# Mutating an antibody Fv against Nse1

The target is non-structural maintenance of chromosomes element 1 (Nse1) from Schizosaccharomyces pombe.

Target sequence (residues cited without a prefix): MEKERQDGLSDKHKFILQYIMCRTAGVDNEQVRELVQEQYGETATVEDVINELNNSLHNFDFKIKRVQDQLDGRLTLHFQNLSGDPVSQMATPYPPVQIELMRKIIEWIMKCDDYQYSLTTLQIQKLSRKEMGLAPSVIESHLHTFERDGWLRQREGIWTFTNHALAELDAYLHNEYESNLYECNACREIVIAGYVCDCGYCLHVYCCKHLAHVNCINCNTPWANATVIGRW

Starting Fv (heavy chain H: and light chain L:, each numbered sequentially): VH: QVQLQQSGPRLVRPSQTLSLTCAISGDSVSSDSAAWSWIRQSPSRGLEWLGRTYYRSKWFNDYAVSVKSRITVNPDTSRNQFTLQLNSVTPEDTALYYCARGYEYVWGSYPFDYWGQGTLVTVSS VL: QSALTQPASVSGSPGQSITISCTGTSSDVGAYNYVSWYQQHPDKAPKVLLYDVSNRPSGVSSRFSGSKSGNTASLTISGLQAEDQADYHCSSYTTSSTLVFGGGTKLTVL

Predicted structure:
């Protein structure tokens, strides 16, 4: 019943919320838009429904965040728990050794050389043996678990954060790794896939792709000469 | 339902500071999907965006070049509002002042979907 | 001095289509598809008609449509009605993280 509210949420709002909550790695904004139109009519917007949900969710320290992919600009919606330590929130189902490994992987990604913001499986195995005494087969098992649960992604054995992880860890990364961060000058979000000019002006791959200019607006150096951030 | 309620003086003398307040209900000034702007309108210049404040892991401000040396836009999270201060005003600053929410429908796009009621500010001795 | 150029006025008869142009530069209208259009009736705040060149928010008639080519965006109003008599403003996000408006266009319905 769309017309009735129970403590701030209608039955249709609860349905949309459940749809998003059940997809912990995020859900495509367009899939939610289609669902909103089915429940509320063709003129309903996902933006209004999410805003109304967030007004109610704030009282319980939850929210739904829209995240833009740094490469292709695709929007996804992510349910977040704002209470407590983000790493502890992500690690609630994990034994202590996996929690510590996740904290170390975050550190290693943020401090890796040459702006890569990513690690190979071999690099993770070597660092975890050196710093934690863990066997390579244990690391492979834990990486699979982190990938399955939507915290890390890999391509050909190169591991980095998912969009879900970036959303959940945003405050943690700013607090603990401020000196290792790049932020996009167009949208102000953390960059792990993008470009940085020698003058410090930084853009996501997607943000740079949509500029009409071939040169950096701040120093006029061609973007073709900028340092690449991330491995994409 | 988002609502923006403006308050502040309607008459300001030249060389003084123009201060306006915009109270927000139905959203948070620290929303990471919104940016909070001041816009003014005069018959001779039309609509003119002055500046904004917004939160993305930290606070940011962007100001129009024409007023950058004289403007400050500040959030007040405890009162859920934001303010405009425009220093050293002249009669050319006489205008109808609006606050507005820019909402991020698409990355980098902030159309103004909610506006305050407007405050006509006259700068005159 | 507005950053974006619009015609000062346009007119049309009920039922006709009219188009309002908004010309900027490669650092604003030409840089992104972040062009918005606003309708403003007398003594009222502006109301968003279109965002991102051509997207209509909920409640905006399909008679309003938008397009962009190069540095010029266009608002088209089809099936002109008396209530469309208003001022129309375009805006664009810039590559300097600022926002600029056009000078506005007064639409008269004859």
């Amino acid at each position: 019943m769309e017309k009735e509210r129970q403590d701030g949420l209608s039955d249709k709002h609860k349905f949309i919320l459940q749809y998003i909550m059940c997809r912990t790695a995020g859900v495509d904004n367009e899939q939610v838009r289609e669902l909103v139109q089915e429940q509320y009519g063709e003129t309903a917007t996902v933006e209004d429904v999410i805003n109304e949900l967030n007004n109610s969710l704030h009282n319980f320290d939850f929210k739904i965040k829209r995240v833009q992919d740094q490469l292709d600009g695709r929007l996804t919606l992510h349910f977040q728990n704002l209470s407590g330590d983000p790493v502890s929130q992500m690690a609630t189902p994990y034994p202590p050794v996996q929690i510590e490994l996740m904290r170390k992987i975050i550190e290693w990604i943020m401090k890796c050389d040459d702006y890569q913001y990513s690690l190979t499986t071999l690099q993770i195995q070597k660092l975890s043996r050196k710093e934690m005494g863990l066997a390579p087969s244990v690391i492979e098992s834990h990486l699979h678990t982190f990938e399955r649960d939507g915290w890390l992604r890999q391509r050909e054995g190169i591991w980095t954060f998912t969009n879900h992880a970036l959303a959940e860890l945003d405050a943690y990364l700013h607090n603990e790794y401020e000196s290792n961060l790049y932020e996009c000058n167009a949208c102000r979000e953390i960059v792990i896939a993008g470009y940085v000019c020698d003058c410090g002006y930084c853009l996501h791959v997607y943000c740079c792709k949509h500029l009409a200019h071939v040169n950096c607006i701040n120093c006029n150096t061609p973007w073709a000469n900028a340092t690449v951030i991330g491995r994409w | 339902q988002v609502q923006l309620q403006q308050s502040g003086p309607r008459l300001v003398r030249p060389s003084q500071t123009l201060s306006l307040t915009c109270a927000i209900s139905g959203d948070s000034v620290s929303s990471d999907s919104a940016a909070w702007s001041w816009i003014r309108q005069s018959p001779s210049r039309g609509l003119e965006w002055l500046g904004r404040t917004y939160y993305r892991s930290k606070w940011f401000n962007d100001y129009a070049v024409s007023v950058k040396s004289r403007i400050t836009v500040n959030p007040d999270t405890s009162r859920n509002q934001f303010t405009l201060q425009l220093n050293s005003v002249t009669p050319e600053d006489t205008a109808l002042y609006y606050c507005a929410r820019g909402y991020e429908y698409v990355w980098g796009s902030y159309p103004f979907d909610y506006w305050g009621q407007g405050t006509l500010v006259t700068v005159s001795s | 001095q507005s950053a974006l150029t619009q015609p000062a006025s346009v007119s049309g008869s009920p039922g006709q289509s009219i188009t309002i142009s908004c010309t900027g530069t490669s650092s604003d209208v030409g840089a992104y598809n972040y062009v918005s259009w606003y309708q403003q009736h007398p003594d009222k705040a502006p109301k968003v008609l279109l965002y991102d060149v051509s997207n209509r928010p909920s409640g905006v008639s399909s008679r309003f449509s938008g397009s962009k080519s190069g540095n010029t965006a266009s608002l088209t109003i089809s099936g002109l009605q008396a209530e469309d008599q208003a001022d129309y403003h375009c805006s664009s996000y810039t590559t300097s993280s600022t926002l600029v408006f056009g000078g506005g266009t007064k639409l008269t319905v004859l």

All structures and binding outcomes here are computed, and none has been checked by experiment.

## Design 1

What does H:p.Phe60Tyr + H:p.Tyr105Glu + L:p.Tyr32Ile + L:p.Tyr93Ile do to the starting Fv?

Prediction: The design fares just as poorly as the start. Neither adopts a reliable pose, so there are no contacts to interpret. The starting Fv remains the template, the best design so far, on which new mutations are made.

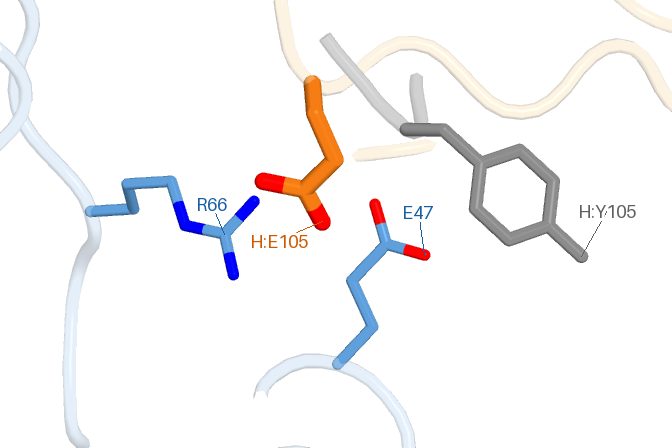
H:p.Tyr105Glu near Glu47 and Arg66, with the old binder laid onto the new pose, the old side chain gray, the new one orange and target residues blue. The close-ups each come from a single predicted structure, whose polar contacts are dashed; the description keeps to bonds found in a majority of the models.

## Design 2

How does H:p.Arg101Leu + H:p.Trp107Phe + L:p.Ala31Met + L:p.Tyr32Val + L:p.Tyr93Leu fare?

Prediction: Predicted binding stays equally poor. These hydrophobic replacements across three loops yield no convincing placement on Nse1, and all are dropped.

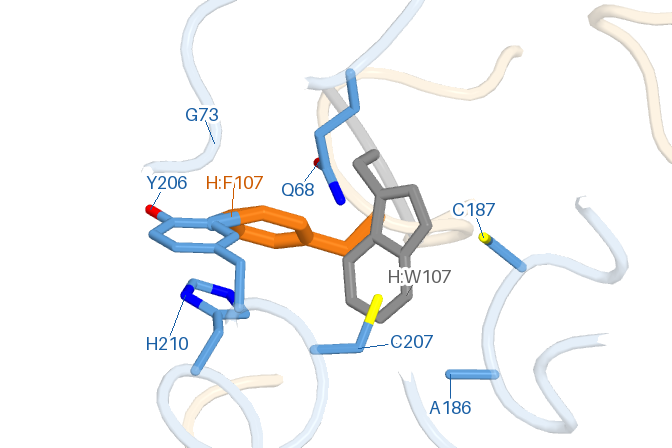
H:p.Trp107Phe with Gln68, Cys187, Tyr206 and His210.

## Design 3

What follows from H:p.Ser57His + H:p.Phe60Tyr + H:p.Trp107Ser + L:p.Tyr32Trp + L:p.Ser97Trp?

Prediction: This design comes out far ahead in the prediction and becomes the template.

A defined interface appears. In CDR-H2, H:His57 hydrogen-bonds to His174 and Glu183, while H:Tyr60 bonds to Glu183 and rests against Arg188. In CDR-H3, the small H:Ser107 sits against Cys187, its backbone bonded to Gln68. L:Trp32 in CDR-L1 covers Leu203, His210, Leu211 and Ile217, and L:Trp97 in CDR-L3 meets Ala186.

A broad indole plausibly suits the largely nonpolar patch around Leu203, and less bulk at H:107 may let the loop approach. No single mutation can be credited.

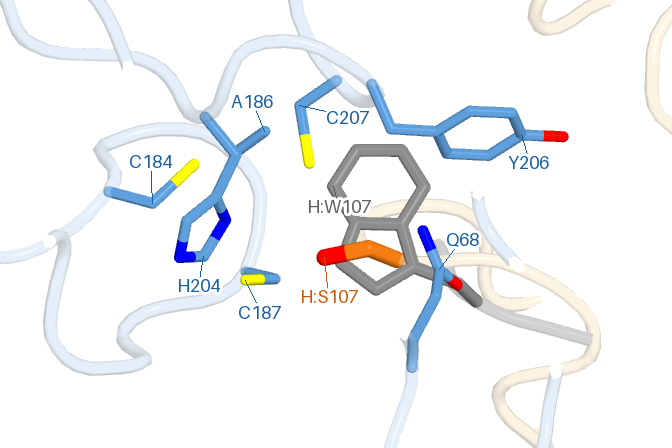
H:p.Trp107Ser with Gln68, Cys187, Tyr206 and Cys207.

## Design 4

What is the effect of H:p.Tyr105Thr + L:p.Thr95Ile?

Prediction: The pair is predicted to be severely damaging and is discarded. In the template, H:Tyr105 of CDR-H3 lies against Glu47 and L:Thr95 of CDR-L3 against Ile217; the mutant has no dependable pose. Losing the aromatic surface may matter, though the larger isoleucine could also be responsible.

## Design 5

How does L:p.Thr95Arg + L:p.Trp97Tyr compare with the template?

Prediction: Predicted binding is stronger, and both mutations carry forward. L:Arg95 keeps the contact with Ile217 and adds a hydrogen bond to its backbone. L:Tyr97 does the same at Ala186, where tryptophan only packed. Reaching exposed backbone groups without sacrificing packing may explain the gain, though the two contributions are not separated.

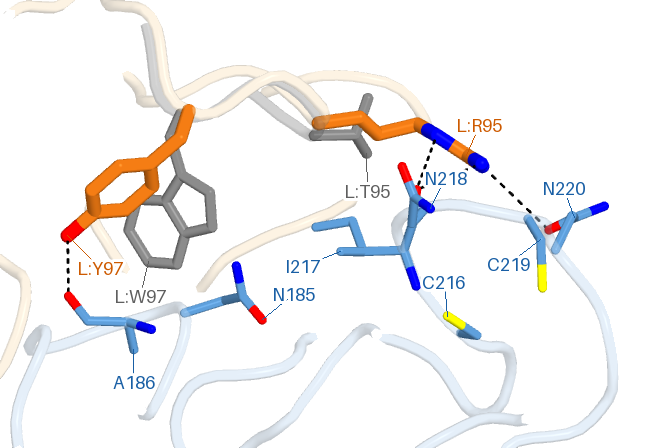
L:p.Thr95Arg + L:p.Trp97Tyr with Asn185, Ala186, Ile217 and Asn218.

## Design 6

What happens with H:p.Asp32Tyr + H:p.Arg56Asp + L:p.Arg95Thr?

Prediction: These mutations are expected to reduce affinity sharply, so the template stays. It has a salt bridge from H:Asp32 in CDR-H1 to Lys63, H:Arg56 against Arg188, and L:Arg95 bonded to Ile217. The mutant cannot be placed reliably. Tyrosine cannot supply the negative charge that pairs with lysine, which is one possible cause; the charge reversal at H:56 is another.

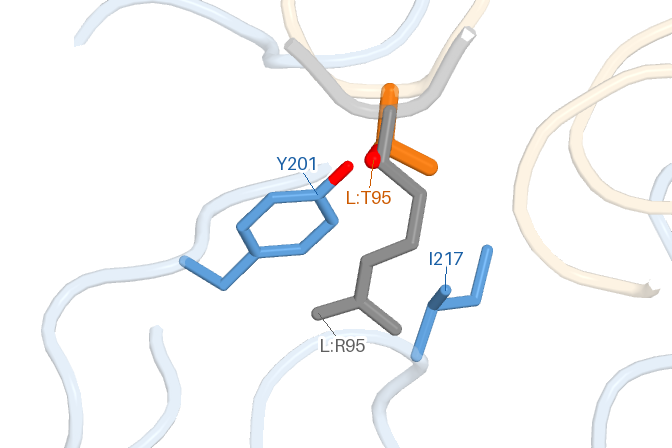
L:p.Arg95Thr near Tyr201 and Ile217, with the old binder superimposed on the new pose.

## Design 7

Where does H:p.Val106Thr + H:p.Tyr110Trp + L:p.Arg95Thr land?

Prediction: It finishes about level with the template and is not kept. H:Thr106 meets His210 as the similarly shaped valine does, and H:Trp110 grazes Ala186 where tyrosine had no lasting contact. L:Thr95 loses the hydrogen bond but still touches Ile217. Gains elsewhere may compensate: the H:Tyr105 backbone bonds to Arg66, and L:Trp32 packs against Leu203.

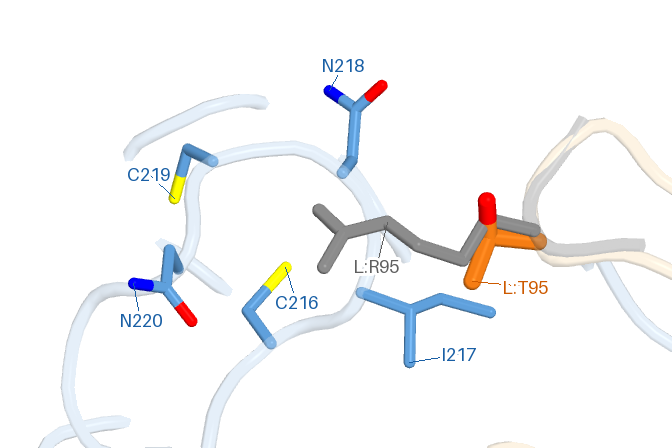
L:p.Arg95Thr beside Cys216, Ile217 and Asn218.

## Design 8

What does L:p.Ala31Ile + L:p.Arg95Trp do?

Prediction: The design falls far behind in the prediction and is dropped. In the template, L:Ala31 makes a backbone-to-backbone hydrogen bond with Ala212, and both it and L:Arg95 touch Ile217. With the replacements, no trustworthy pose emerges. Two bulky groups may crowd this target loop.

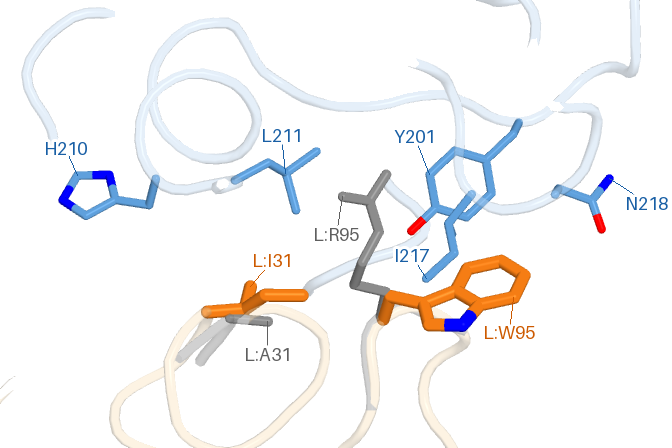
L:p.Ala31Ile + L:p.Arg95Trp near Tyr201, Leu211 and Ile217, with the old binder overlaid on the new pose.

## Design 9

How does H:p.Tyr105Trp + H:p.Val106Thr + L:p.Arg95Thr fare?

Prediction: It comes out slightly ahead in the prediction and becomes the template. H:Trp105 brushes Glu47 and Arg66, where tyrosine brushed only Arg66. H:Thr106 stays against His210, and L:Thr95 keeps Ile217 without the hydrogen bond. These contacts do not clearly explain the gain, but arginine at L:95 appears dispensable.

## Design 10

What results from H:p.Ser31Gln + H:p.Trp105Tyr + H:p.Pro111Tyr?

Prediction: The set is predicted to be tolerated, without a gain, and the template stands. H:Tyr105 hydrogen-bonds to Glu47 and Arg66 and packs against both and Leu75, while H:31 and H:111 stay disengaged. H:Asp32 gains a salt bridge to Lys65, but H:His57 loses its bond to Glu183 and H:Asp27 nears the like-charged Glu47. Gains and losses may cancel.

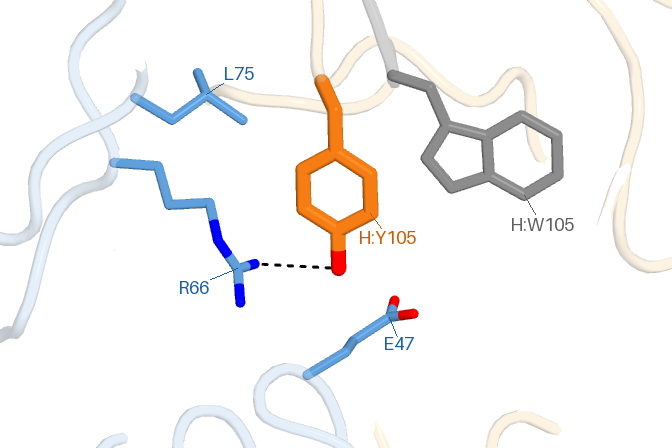
H:p.Trp105Tyr among Glu47, Arg66 and Leu75.

## Design 11

What comes of swapping aromatics with H:p.Tyr103Trp + H:p.Trp105Tyr?

Prediction: Predicted binding is essentially unchanged, and the swap is not adopted. H:Trp103 retains tyrosine's packing against Glu47 but loses its packing and hydrogen bond with Arg66. The H:Tyr105 backbone now bonds to Arg66, perhaps making up the difference.

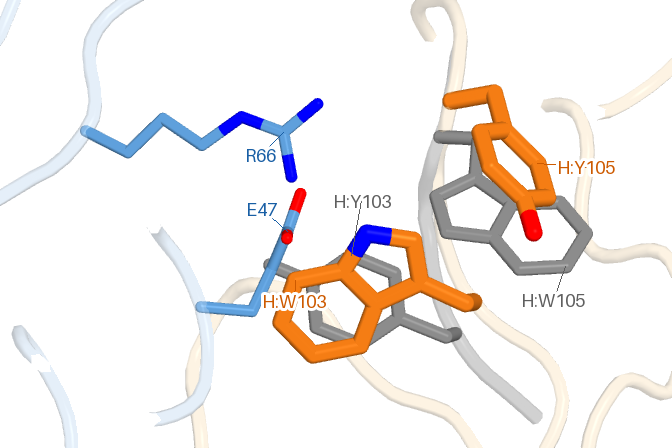
H:p.Tyr103Trp + H:p.Trp105Tyr beside Glu47 and Arg66.

## Design 12

How does H:p.Trp105Tyr + L:p.Thr98Asp compare?

Prediction: It roughly ties with the template, which stays. H:Tyr105 only skims Glu47, Arg66 and Leu75, and H:Tyr54 gains contact with Arg188. Neither threonine nor aspartate at L:98 engages Nse1 steadily, so the added charge seems to lack a partner.

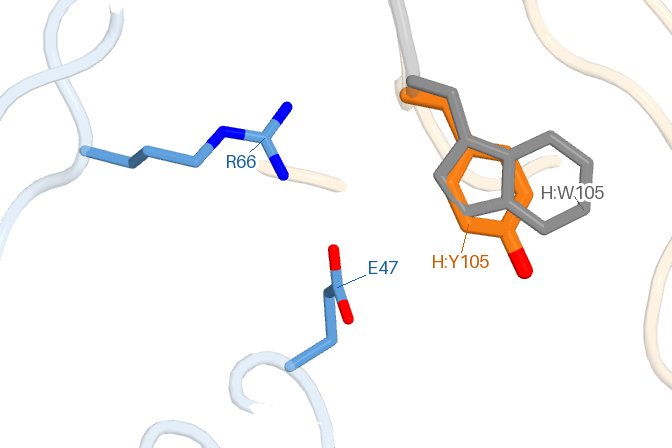
H:p.Trp105Tyr near Glu47 and Arg66.

## Design 13

What is the effect of H:p.Ser31Gln + H:p.Trp105Tyr + L:p.Ser91Gln?

Prediction: Affinity is expected to stay about the same, and nothing carries forward. H:Gln31 just reaches Asn51, H:Tyr105 rests on Glu47, and L:91 still lacks a steady partner. A new salt bridge from H:Asp32 to Lys65 and a bond from H:Tyr114 to Asp48 bring no net benefit, possibly because such polar groups are already well served by water.

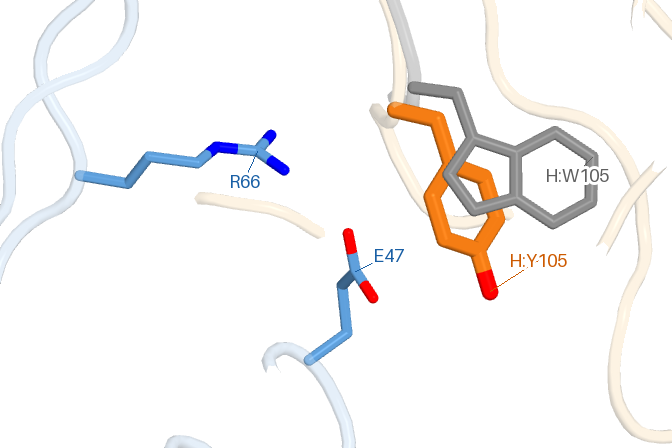
H:p.Trp105Tyr with Glu47 and Arg66.

## Design 14

What happens with H:p.Glu104Gln + H:p.Trp105Tyr + H:p.Thr106Ala?

Prediction: The trio is predicted to be slightly advantageous and forms the new template. H:Glu104 and H:Trp105 had only glancing contacts. Now H:Gln104 and H:Tyr105 both bond to Arg66 through their backbones, and the tyrosine leans on Glu47. H:Ala106 trades packing against His210 for a backbone bond to Gln68. The CDR-H3 main chain seems to fit better along this target strand, though no one mutation is isolated.

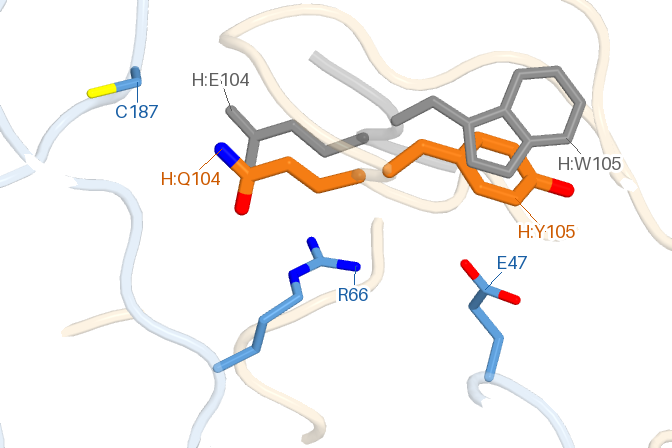
H:p.Glu104Gln + H:p.Trp105Tyr with Glu47, Arg66 and Cys187.

## Design 15

Where does H:p.Asp62Tyr + H:p.Gln104Tyr + H:p.Ala106Gly land?

Prediction: Predicted binding is slightly weaker, leaving the template in place. Framework residue H:Tyr62 hydrogen-bonds to Arg188, which aspartate scarcely reached. H:Tyr104 keeps the backbone bond to Arg66, adds a bond to Gln68 and touches Cys187, while H:Gly106 preserves its backbone bond to Gln68. However, H:Tyr54 loses its bond to Arg188. That loss, or the bulk at H:104, may outweigh the additions.

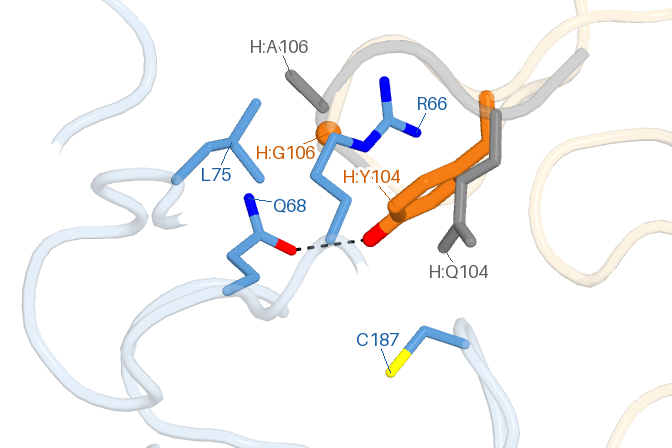
H:p.Gln104Tyr + H:p.Ala106Gly with Arg66, Gln68, Leu75 and Cys187.

## Design 16

What does H:p.Ser107Thr + L:p.Ala31Leu do?

Prediction: The pair is expected to reduce affinity greatly and is rejected. H:Thr107 leaves His210 to bond with Gln68 and pack against Cys187 and Cys207. L:Leu31 keeps the backbone bond to Ala212 and adds contact with His213 and Ile217. Despite these and other gains, L:Trp32 loses Leu203 and His210, and H:Tyr54 loses its bond to Arg188. Extra bulk at either site may shift the tryptophan off its patch.

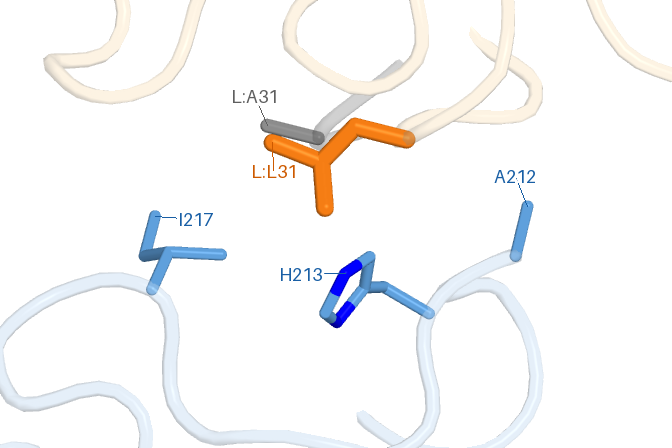
L:p.Ala31Leu beside Ala212, His213 and Ile217.

## Design 17

How does L:p.Trp32Tyr + L:p.Thr95Phe fare?

Prediction: It comes out far behind in the prediction, and the template holds. L:Tyr32 keeps Ala186 and bonds to Tyr201 and the Asn185 backbone, but gives up Leu203, His210, Leu211 and Ile217. L:Phe95 touches Tyr201 as well as Ile217. Farther away, H:His57 loses its bonds to His174 and Glu183. New polar contacts apparently cannot replace the indole's broad packing, although phenylalanine may share the blame.

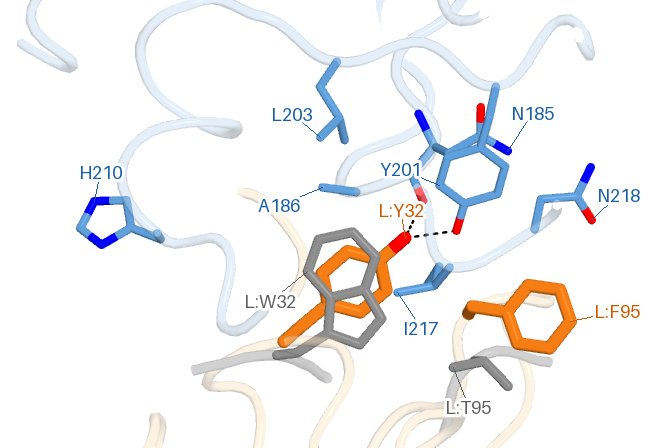
L:p.Trp32Tyr + L:p.Thr95Phe with Asn185, Tyr201, Leu203, His210 and Ile217.

## Design 18

What follows from H:p.Asp62Tyr + H:p.Ala106Gly + L:p.Ser96Glu?

Prediction: These mutations are expected to enhance affinity slightly, and all enter the template. H:Tyr62 turns a marginal contact with Arg188 into a hydrogen bond, and H:Gly106 keeps the backbone bond to Gln68. L:96 has no lasting contact before or after. Design 15 shares both heavy-chain mutations, so the difference points to keeping H:Gln104, adding L:Glu96, or both.

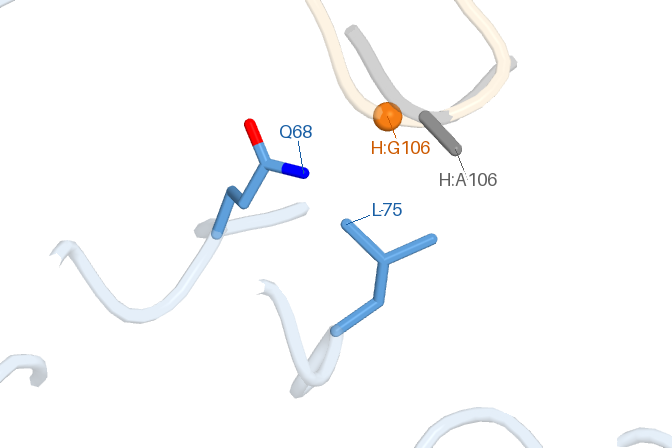
H:p.Ala106Gly near Gln68 and Leu75.

## Design 19

What is the effect of H:p.Ser107Ala + L:p.Glu96Ser?

Prediction: Predicted binding is weaker, and neither mutation is kept. H:Ala107 touches His210 as serine does, and L:96 remains without a steady partner. The contacts do not explain the decline; the serine hydroxyl or the glutamate charge may help indirectly.

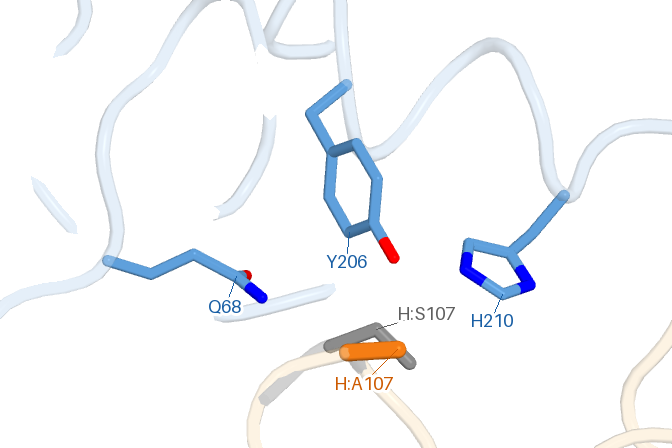
H:p.Ser107Ala with Gln68, Tyr206 and His210.

## What Nse1 wants from a binder

Design 18 is the best overall, far ahead of the start in the prediction and with a confidently modelled interface. It carries H:p.Ser57His + H:p.Phe60Tyr + H:p.Asp62Tyr + H:p.Glu104Gln + H:p.Val106Gly + H:p.Trp107Ser + L:p.Tyr32Trp + L:p.Ser96Glu + L:p.Ser97Tyr.

Final sequence: VH: QVQLQQSGPRLVRPSQTLSLTCAISGDSVSSDSAAWSWIRQSPSRGLEWLGRTYYRHKWYNYYAVSVKSRITVNPDTSRNQFTLQLNSVTPEDTALYYCARGYQYGSGSYPFDYWGQGTLVTVSS VL: QSALTQPASVSGSPGQSITISCTGTSSDVGAWNYVSWYQQHPDKAPKVLLYDVSNRPSGVSSRFSGSKSGNTASLTISGLQAEDQADYHCSSYTTEYTLVFGGGTKLTVL

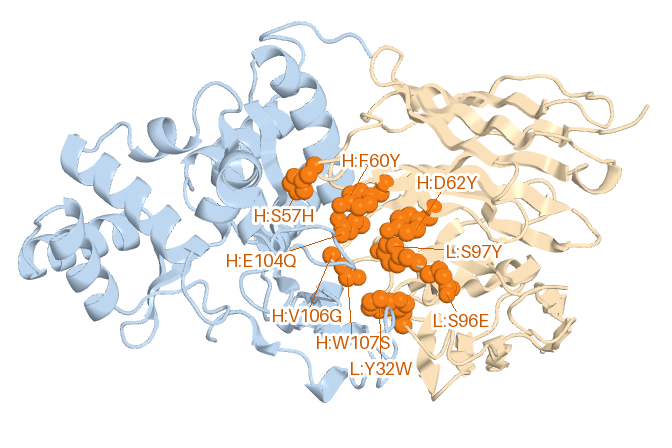
The final complex, with Nse1 pale blue, the Fv pale orange and side chains that differ from the start as orange spheres.

In the light chain, the predictions favor tryptophan at L:32, spread over Ala186, Leu203, His210, Leu211 and Ile217. Around it, they favor a small L:Ala31 whose backbone bonds to Ala212 and His213, tyrosine at L:97 against Ala186, and threonine or arginine at L:95 against Ile217.

In CDR-H3, they favor backbone hydrogen bonds to Arg66 and Gln68, with glutamine at H:104 and glycine or alanine at H:106. H:Tyr103 engages Glu47 and Arg66, H:105 accepts tyrosine or tryptophan, and serine suits H:107 beside His210. Other heavy-chain support comes from the acidic H:Asp32 at Lys63, H:His57 on His174, and H:Arg56, H:Tyr60 and H:Tyr62 around Arg188.

The predictions disfavor designs with larger hydrophobic residues at L:31 or L:95, threonine at H:105, or replacements for L:Trp32, H:Ser107 or the charged H:Asp32 and H:Arg56. These changes all come in combination with others, so each warning is an inference. Above all, the predictions argue against adding contacts at the cost of the tryptophan's packing.